# Mutating a nanobody against a Bacteroidales DUF2007 protein

The target is a DUF2007 domain-containing protein from Bacteroidales: MAEELKTVAKFDNAMSAHITAGMLNENGIPAAVFGENSSYVSLNYVDPVEVKVNAADYDAAMALINSNDR

The starting binder is a nanobody (VHH): EVQLVESGGGLVQPGGSLTLSCAASGSVSGINFMAWYRQAPGKKRELVAEIGRKGRAYYMDSVKGRFTISRDNAKNSVYLQMNSLRAEDTAVYYCAALQLTGDVRFKTHWGQGTLVTVSS

In silico complex, binder last:
Amino acid sequence: MAEELKTVAKFDNAMSAHITAGMLNENGIPAAVFGENSSYVSLNYVDPVEVKVNAADYDAAMALINSNDR
Amino acid sequence: EVQLVESGGGLVQPGGSLTLSCAASGSVSGINFMAWYRQAPGKKRELVAEIGRKGRAYYMDSVKGRFTISRDNAKNSVYLQMNSLRAEDTAVYYCAALQLTGDVRFKTHWGQGTLVTVSS
């Protein structure tokens, strides 16, 4: 049974998504990038590139992402 | 709309120093991260340094100890102090601002770039 994935950030480019996923993985939170190949298939509004984590890690991931926040 | 204006690029000898500046204007609320990226000929654009609103900085390994990113939130500006420059630092340097525009959605704003050439 697959564990539920939750989106912790959406970016309009793959580079930013990979940086965020790398930071999460470096801090022990498994994270993956979704949607990075969509930029070559659409001439319309491009879907965001998403960073997802396991639901159990959502709060920890958001805390790390927000540590550089407002 | 956010506009980013870079300045400070130029020609410098190896071992020299430059300071890059970037000012954000327009609808600047919600900018969480500011960053410097660079792109050398024939290479992919890469993150050089990134700084959050609270001043926490991240650096690529090859520039640690040589480059310092800083930010002035009152001026919506980001700076990159580049010391001990090497030929491999030659690139167009781009300012970037990551603005939170929705639940977890960030929009990336890019400057036009400023050329840094490190050559004898």

The target site spans a strand (Thr7 to Phe11), the following loop and helix (Asp12 to Ile19), and the C-terminal region, ending in Asn68, Asp69 and Arg70. Numbering is sequential along each chain and follows no antibody scheme.

All structures and outcomes here are computed predictions, untested by experiment. Each mutant is built from and compared with the reference, the best design so far.

## V104I

Problem: Val104 in CDR3 touches target Val8, Ala9, Lys10 and Met62. What does one more carbon do?

Solution: Predicted binding is essentially unchanged, so the reference stays. Ile104 keeps the backbone hydrogen bond to target Lys10 and exchanges Ala9 for Thr7, apparently an even trade.

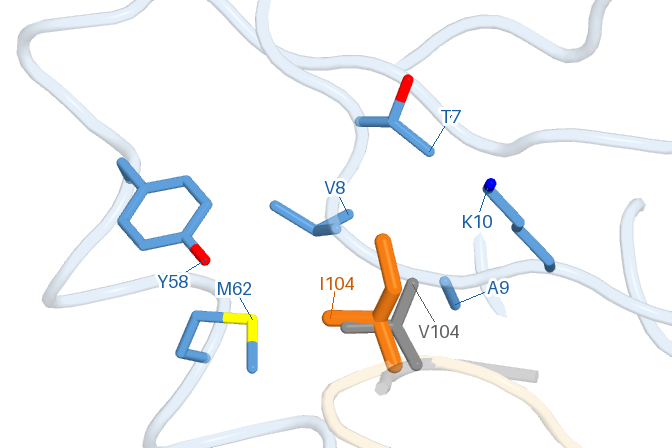
V104I, with the old side chain gray, the new one orange, and target residues including Thr7 and Met62 blue. Here and below, any dashes link polar atoms that lie close in one sampled model; a bond that most other predictions lack is treated as absent in the text.

## F33L

Problem: Phe33 in CDR1 rests against target Asn68. Can leucine stand in?

Solution: The mutant is a poorer predicted binder. It has no reliable modelled placement, leaving the cause unclear.

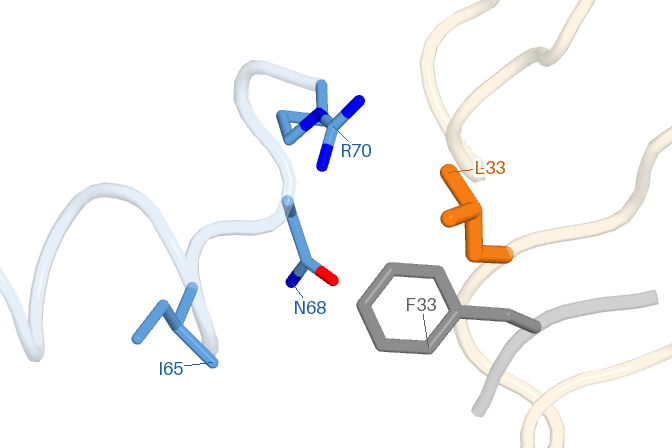
F33L beside target Ile65, Asn68 and Arg70.

## R53Q

Problem: Arg53 in CDR2 touches target Asp69 and Arg70 and shares a backbone hydrogen bond with Asn68. Does its charge matter?

Solution: Predicted binding holds steady. Gln53 only grazes target Asn68 and Asp69, suggesting arginine's contacts contribute little here.

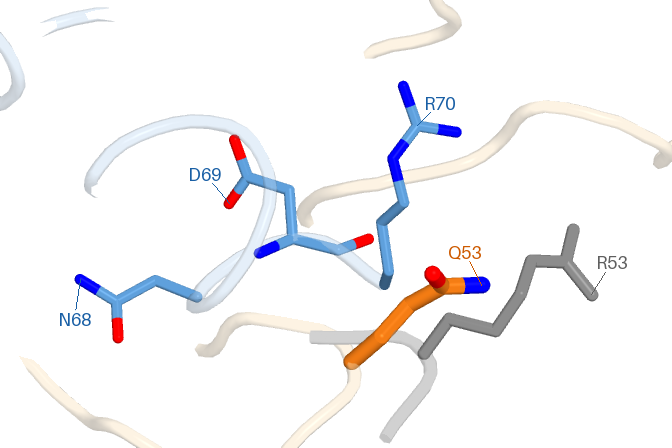
R53Q near target Asn68, Asp69 and Arg70.

## K54Y

Problem: Lys54 in CDR2 brushes target Ser67, Asn68 and Arg70. What about an aromatic ring?

Solution: Predicted binding is about the same. Tyr54 settles against target Ser67, perhaps too peripheral a contact to matter.

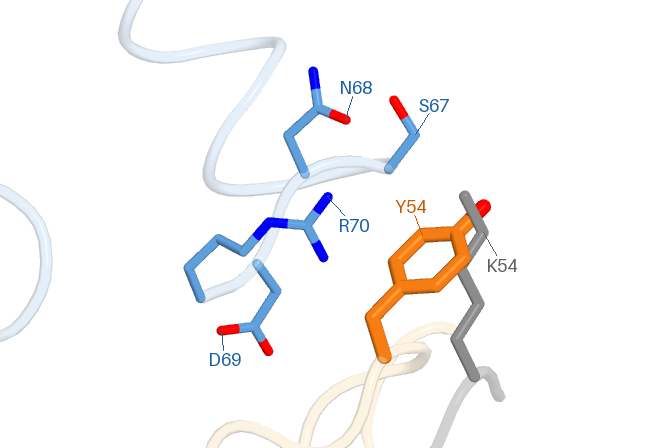
K54Y alongside target Ser67 to Arg70.

## N32Y, G52Y and R53V

Problem: Asn32 in CDR1 hydrogen-bonds to target Asp69. In CDR2, Gly52 skims target Asn68 and Arg53 contacts the tail. Do more hydrophobic residues fit?

Solution: Predicted binding is far weaker, with no dependable pose. Crowding or lost polar contacts could be responsible, but no single mutation can be blamed.

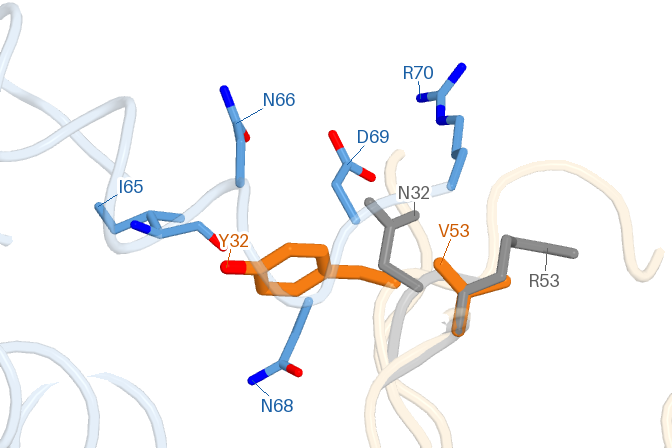
N32Y and R53V laid onto the earlier design's pose, near target Asn68 and Asp69.

## L98E and R105T

Problem: In CDR3, Leu98 touches target Phe11, and Arg105 lies near target Lys10. What happens when the loop becomes more negative?

Solution: The pair is predicted to boost binding and becomes the reference. Glu98 retains target Phe11 and hydrogen-bonds to Ser16, while Thr105 nestles against target Lys10. The new bond, relief of charge repulsion, or both may help.

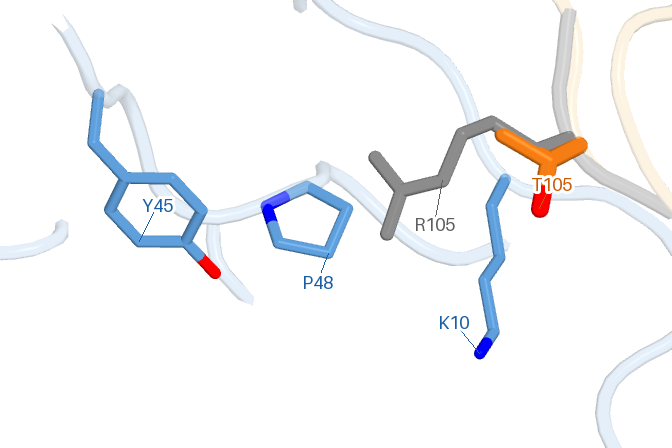
R105T beside target Lys10, Tyr45 and Pro48.

## R53T, R56N and F106E

Problem: In CDR2, Arg53 now grazes target Asn68 and Arg56 touches target Asp69. Phe106 in CDR3 covers target Ala9 and Phe11. Are polar replacements tolerated?

Solution: Predicted binding is greatly reduced, and the pose is uncertain. Placing a charge against a hydrophobic patch is one plausible cause.

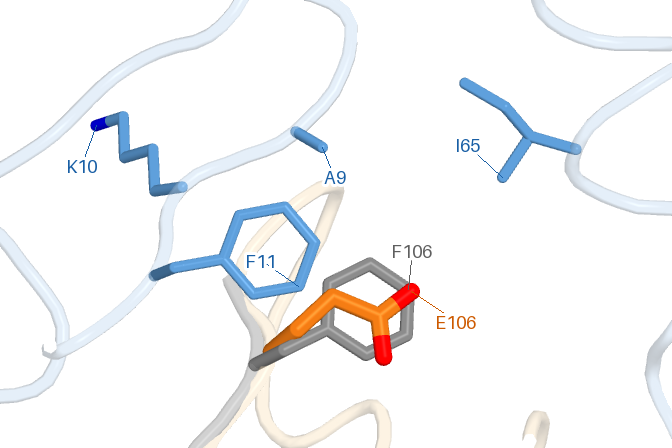
F106E near target Ala9, Phe11 and Ile65.

## K54R

Problem: Lys54 now lies against target Asp69. Does arginine behave differently?

Solution: Predicted binding barely moves, and lysine stays. Arg54 forms a salt bridge with target Asp69 and a hydrogen bond to Ser67's backbone, but competition from water may offset both.

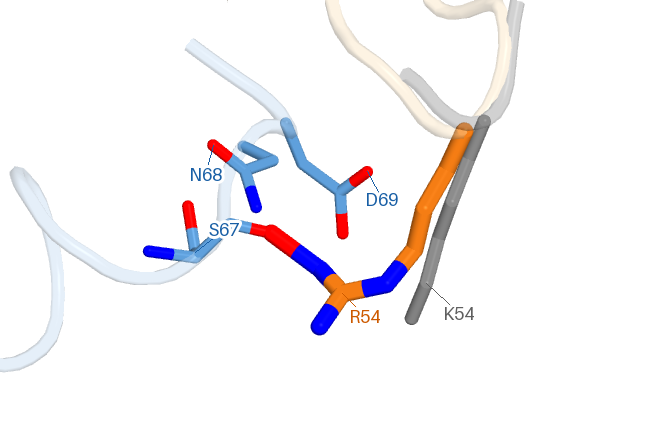
K54R with target Ser67, Asn68 and Asp69.

## F33Y and T105W

Problem: Phe33 just reaches target Asn68, and Thr105 meets target Lys10. What do larger side chains bring?

Solution: They are predicted to diminish binding. Tyr33 contacts target Arg70, Trp105 adds target Pro48, and Glu98 gains a salt bridge to target Arg70. These gains leave the decline unexplained.

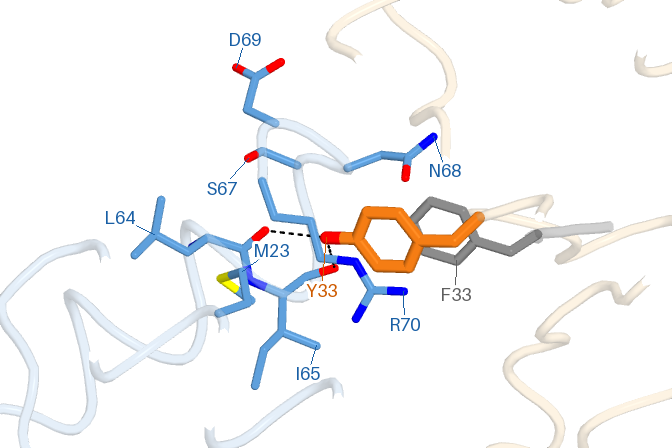
F33Y near target Asn68, Asp69 and Arg70.

## V104I alongside Glu98 and Thr105

Problem: Val104 still lies on the target strand and Met62. How does isoleucine fare in this background?

Solution: Predicted binding is improved, and V104I joins the reference. Ile104 again trades target Ala9 for Thr7, while Glu98 loses its bond to target Ser16. The same swap was neutral earlier, so its value seems to depend on the surrounding loop.

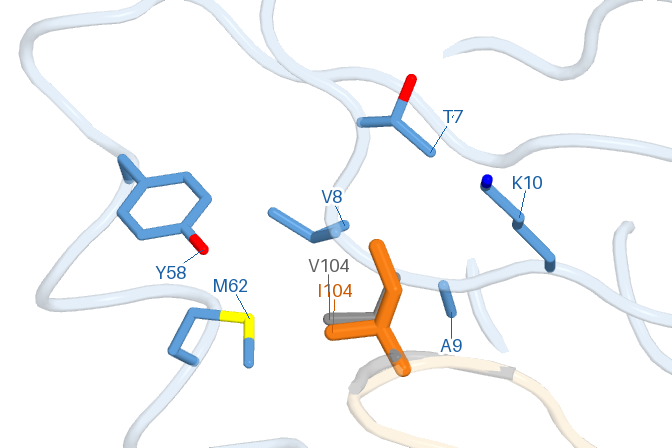
V104I among target Thr7, Val8, Lys10 and Met62.

## N32R and F33V

Problem: Asn32 now hydrogen-bonds to target Asn68, and Phe33 touches target Asn68 and Arg70. What follows from reshaping CDR1?

Solution: Predicted binding is roughly unchanged, and the reference stands. Arg32 and Val33 only skim target Asn66 and Asn68, respectively. Glu98 regains its bond to target Ser16, possibly compensating.

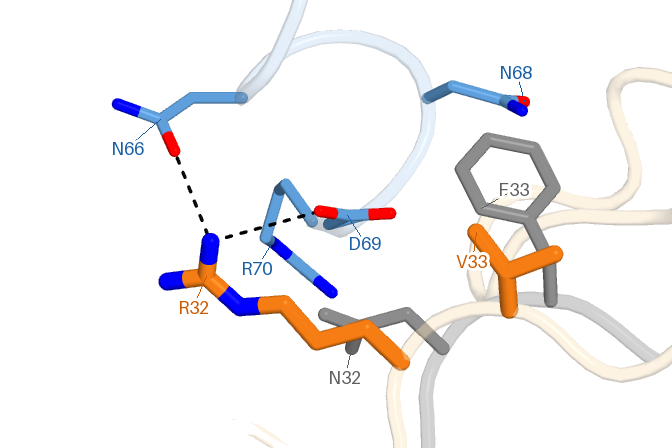
N32R and F33V near target Asn66 and Asn68.

## E98Y and K107N

Problem: Glu98 touches target Phe11 and pairs with Arg70, while Lys107 in CDR3 pairs with target Asp12. Can neutral residues serve?

Solution: This is a much poorer predicted binder, with no trustworthy pose. Removing both salt bridges is a likely reason.

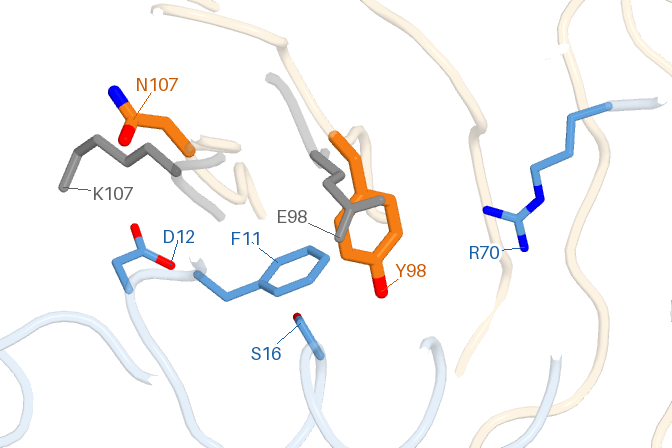
E98Y and K107N with target Phe11, Asp12 and Arg70.

## K54R and E98L

Problem: Lys54 touches target Asp69, and Glu98 engages target Phe11 and Arg70. What if leucine returns, together with Arg54?

Solution: Predicted binding is weaker. Arg54 touches target Ser67 and Asp69. Leu98 keeps target Phe11 but cannot form the salt bridge, the likelier cost since K54R alone was neutral earlier.

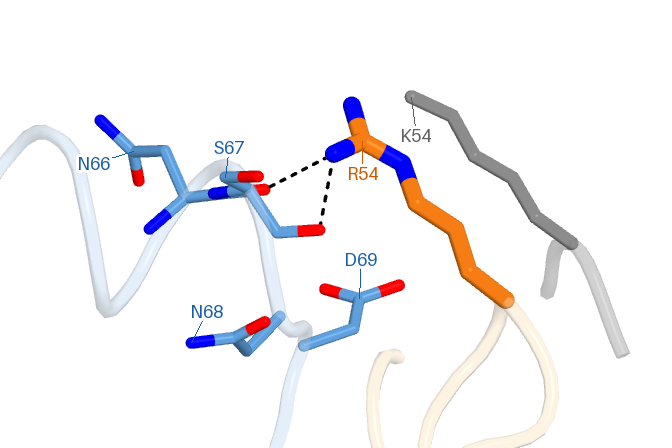
K54R beside target Ser67 and Asp69.

## E98N

Problem: Can a shorter, neutral amide replace Glu98 against target Phe11 and Arg70?

Solution: The mutation is predicted to diminish binding. Asn98 hydrogen-bonds to target Ser16 but loses both earlier contacts, suggesting that glutamate's charge and reach matter.

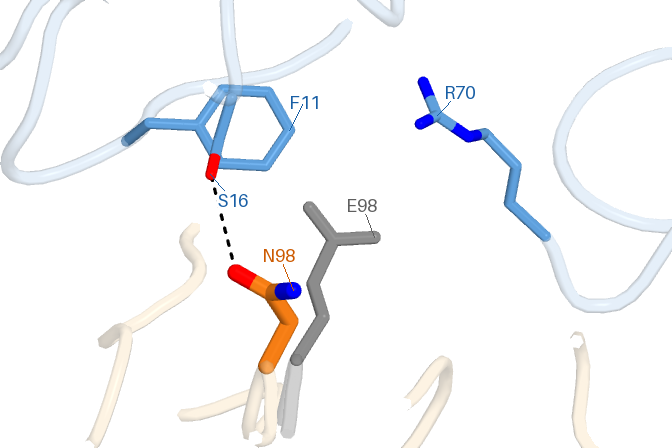
E98N among target Phe11, Ser16 and Arg70.

## K54R and T105I

Problem: Lys54 meets target Asp69, and Thr105 meets target Lys10. How do arginine and isoleucine compare?

Solution: Predicted binding is reduced. Arg54 gains a salt bridge to target Asp69 and Ile105 still touches target Lys10, so the contacts offer no explanation. Threonine's smaller, polar side chain may suit this spot better.

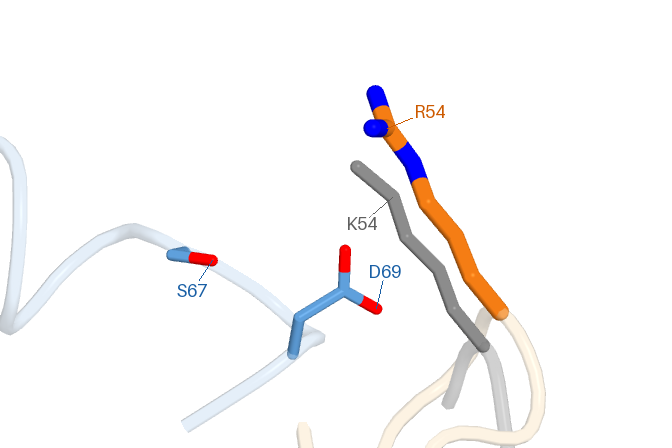
K54R next to target Ser67 and Asp69.

## F106L

Problem: Phe106 sits against target Ala9, Phe11 and Ile65. Will another hydrophobic residue do?

Solution: Predicted binding is far weaker. Leu106 keeps target Phe11 and the backbone bond to Lys10 but loses Ala9 and Ile65. The ring probably fills space between strand and helix that leucine cannot.

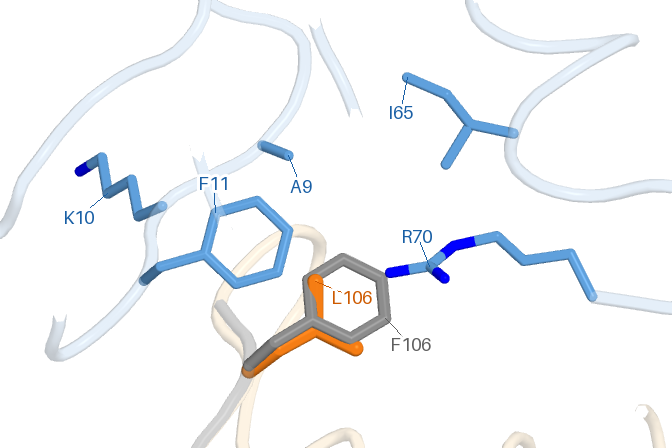
F106L among target Ala9, Phe11 and Ile65.

## F33Y and F106I

Problem: Phe33 contacts target Asn68 and Arg70, while Phe106 spans target Ala9, Phe11 and Ile65. What do tyrosine and isoleucine change?

Solution: The result is a poorer predicted binder. Tyr33 retains only target Arg70. Ile106, like leucine, misses target Ala9 and Ile65, a probable cost.

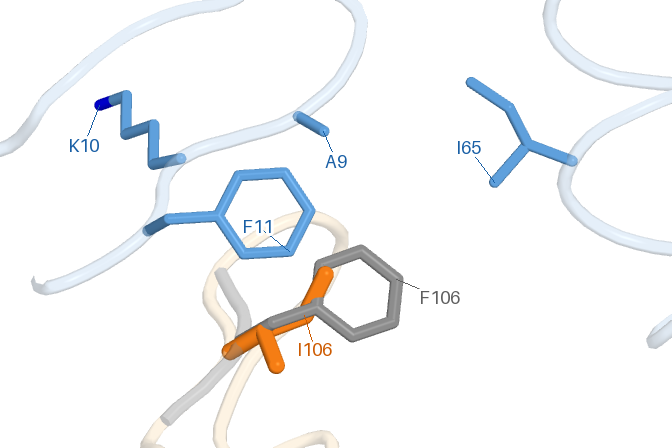
F106I beside target Ala9, Phe11 and Ile65.

## F33I and E98L

Problem: Phe33 and Glu98 both contact target Arg70. Do aliphatic residues suit this region?

Solution: Together they are predicted to diminish binding. Ile33 makes no lasting contact, and Leu98 touches only target Phe11. Losing both contacts with target Arg70 plausibly explains it.

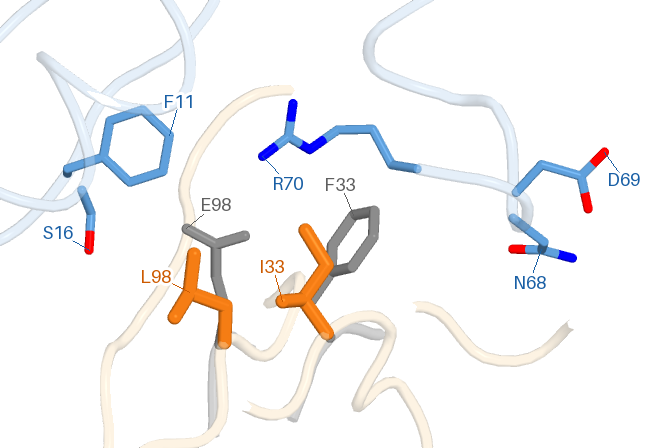
E98L and F33I near target Phe11 and Arg70.

## N32R, F33V and K54T

Problem: Asn32 bonds to target Asn68, Phe33 touches target Asn68 and Arg70, and Lys54 touches target Asp69. What happens when all three change?

Solution: Predicted binding is far stronger, making this the reference. Thr54 has no stable contact, but Arg32 touches target Asp69, and Val33 meets target Asp69 and Arg70. Binder Arg53 gains a salt bridge and a backbone hydrogen bond to target Asp69.

N32R with F33V was neutral on the same reference, so K54T makes the difference in this combination. Removing lysine may leave target Asp69 free for the neighbouring binder Arg53.

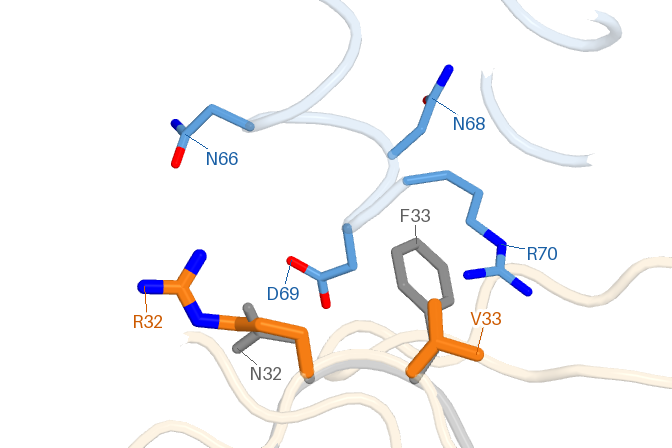
F33V and N32R with target Asp69 and Arg70.

## The final design

The best design carries N32R, F33V, K54T, L98E, V104I and R105T. It is a far better predicted binder than the start, with a confidently modelled interface.

Its sequence is: EVQLVESGGGLVQPGGSLTLSCAASGSVSGIRVMAWYRQAPGKKRELVAEIGRTGRAYYMDSVKGRFTISRDNAKNSVYLQMNSLRAEDTAVYYCAAEQLTGDITFKTHWGQGTLVTVSS

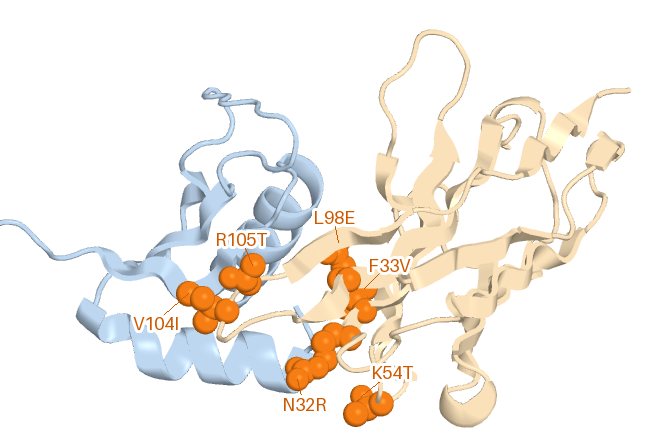
The final complex, with the target pale blue, the binder pale orange and mutated side chains as orange spheres.

## What this target wants

The predictions favor a CDR3 that lies along the target strand, with Ile104 and Phe106 bonding to the backbone of target Lys10. Position 106 prefers phenylalanine, and even leucine is costly. Small, neutral Thr105 suits the place beside target Lys10, while Glu98 complements target Arg70 and Ser16.

Binder Thr108 adds hydrogen bonds to target Asp12, Asn13 and Ser16. Framework Tyr37, Arg45, Leu47 and Trp110 cover the target's Met15 and Ile19, although none of these binder positions was varied. At the target's tail, the predictions favor Arg32, Val33 and Thr54 together, with Arg53 pairing with target Asp69.

They argue against neutralizing position 98 or removing the ring at 106 and, less directly, against bulky hydrophobic residues at 105. Extra contacts alone do not ensure stronger predicted binding, and a neutral mutation can be worth revisiting once its neighbours change.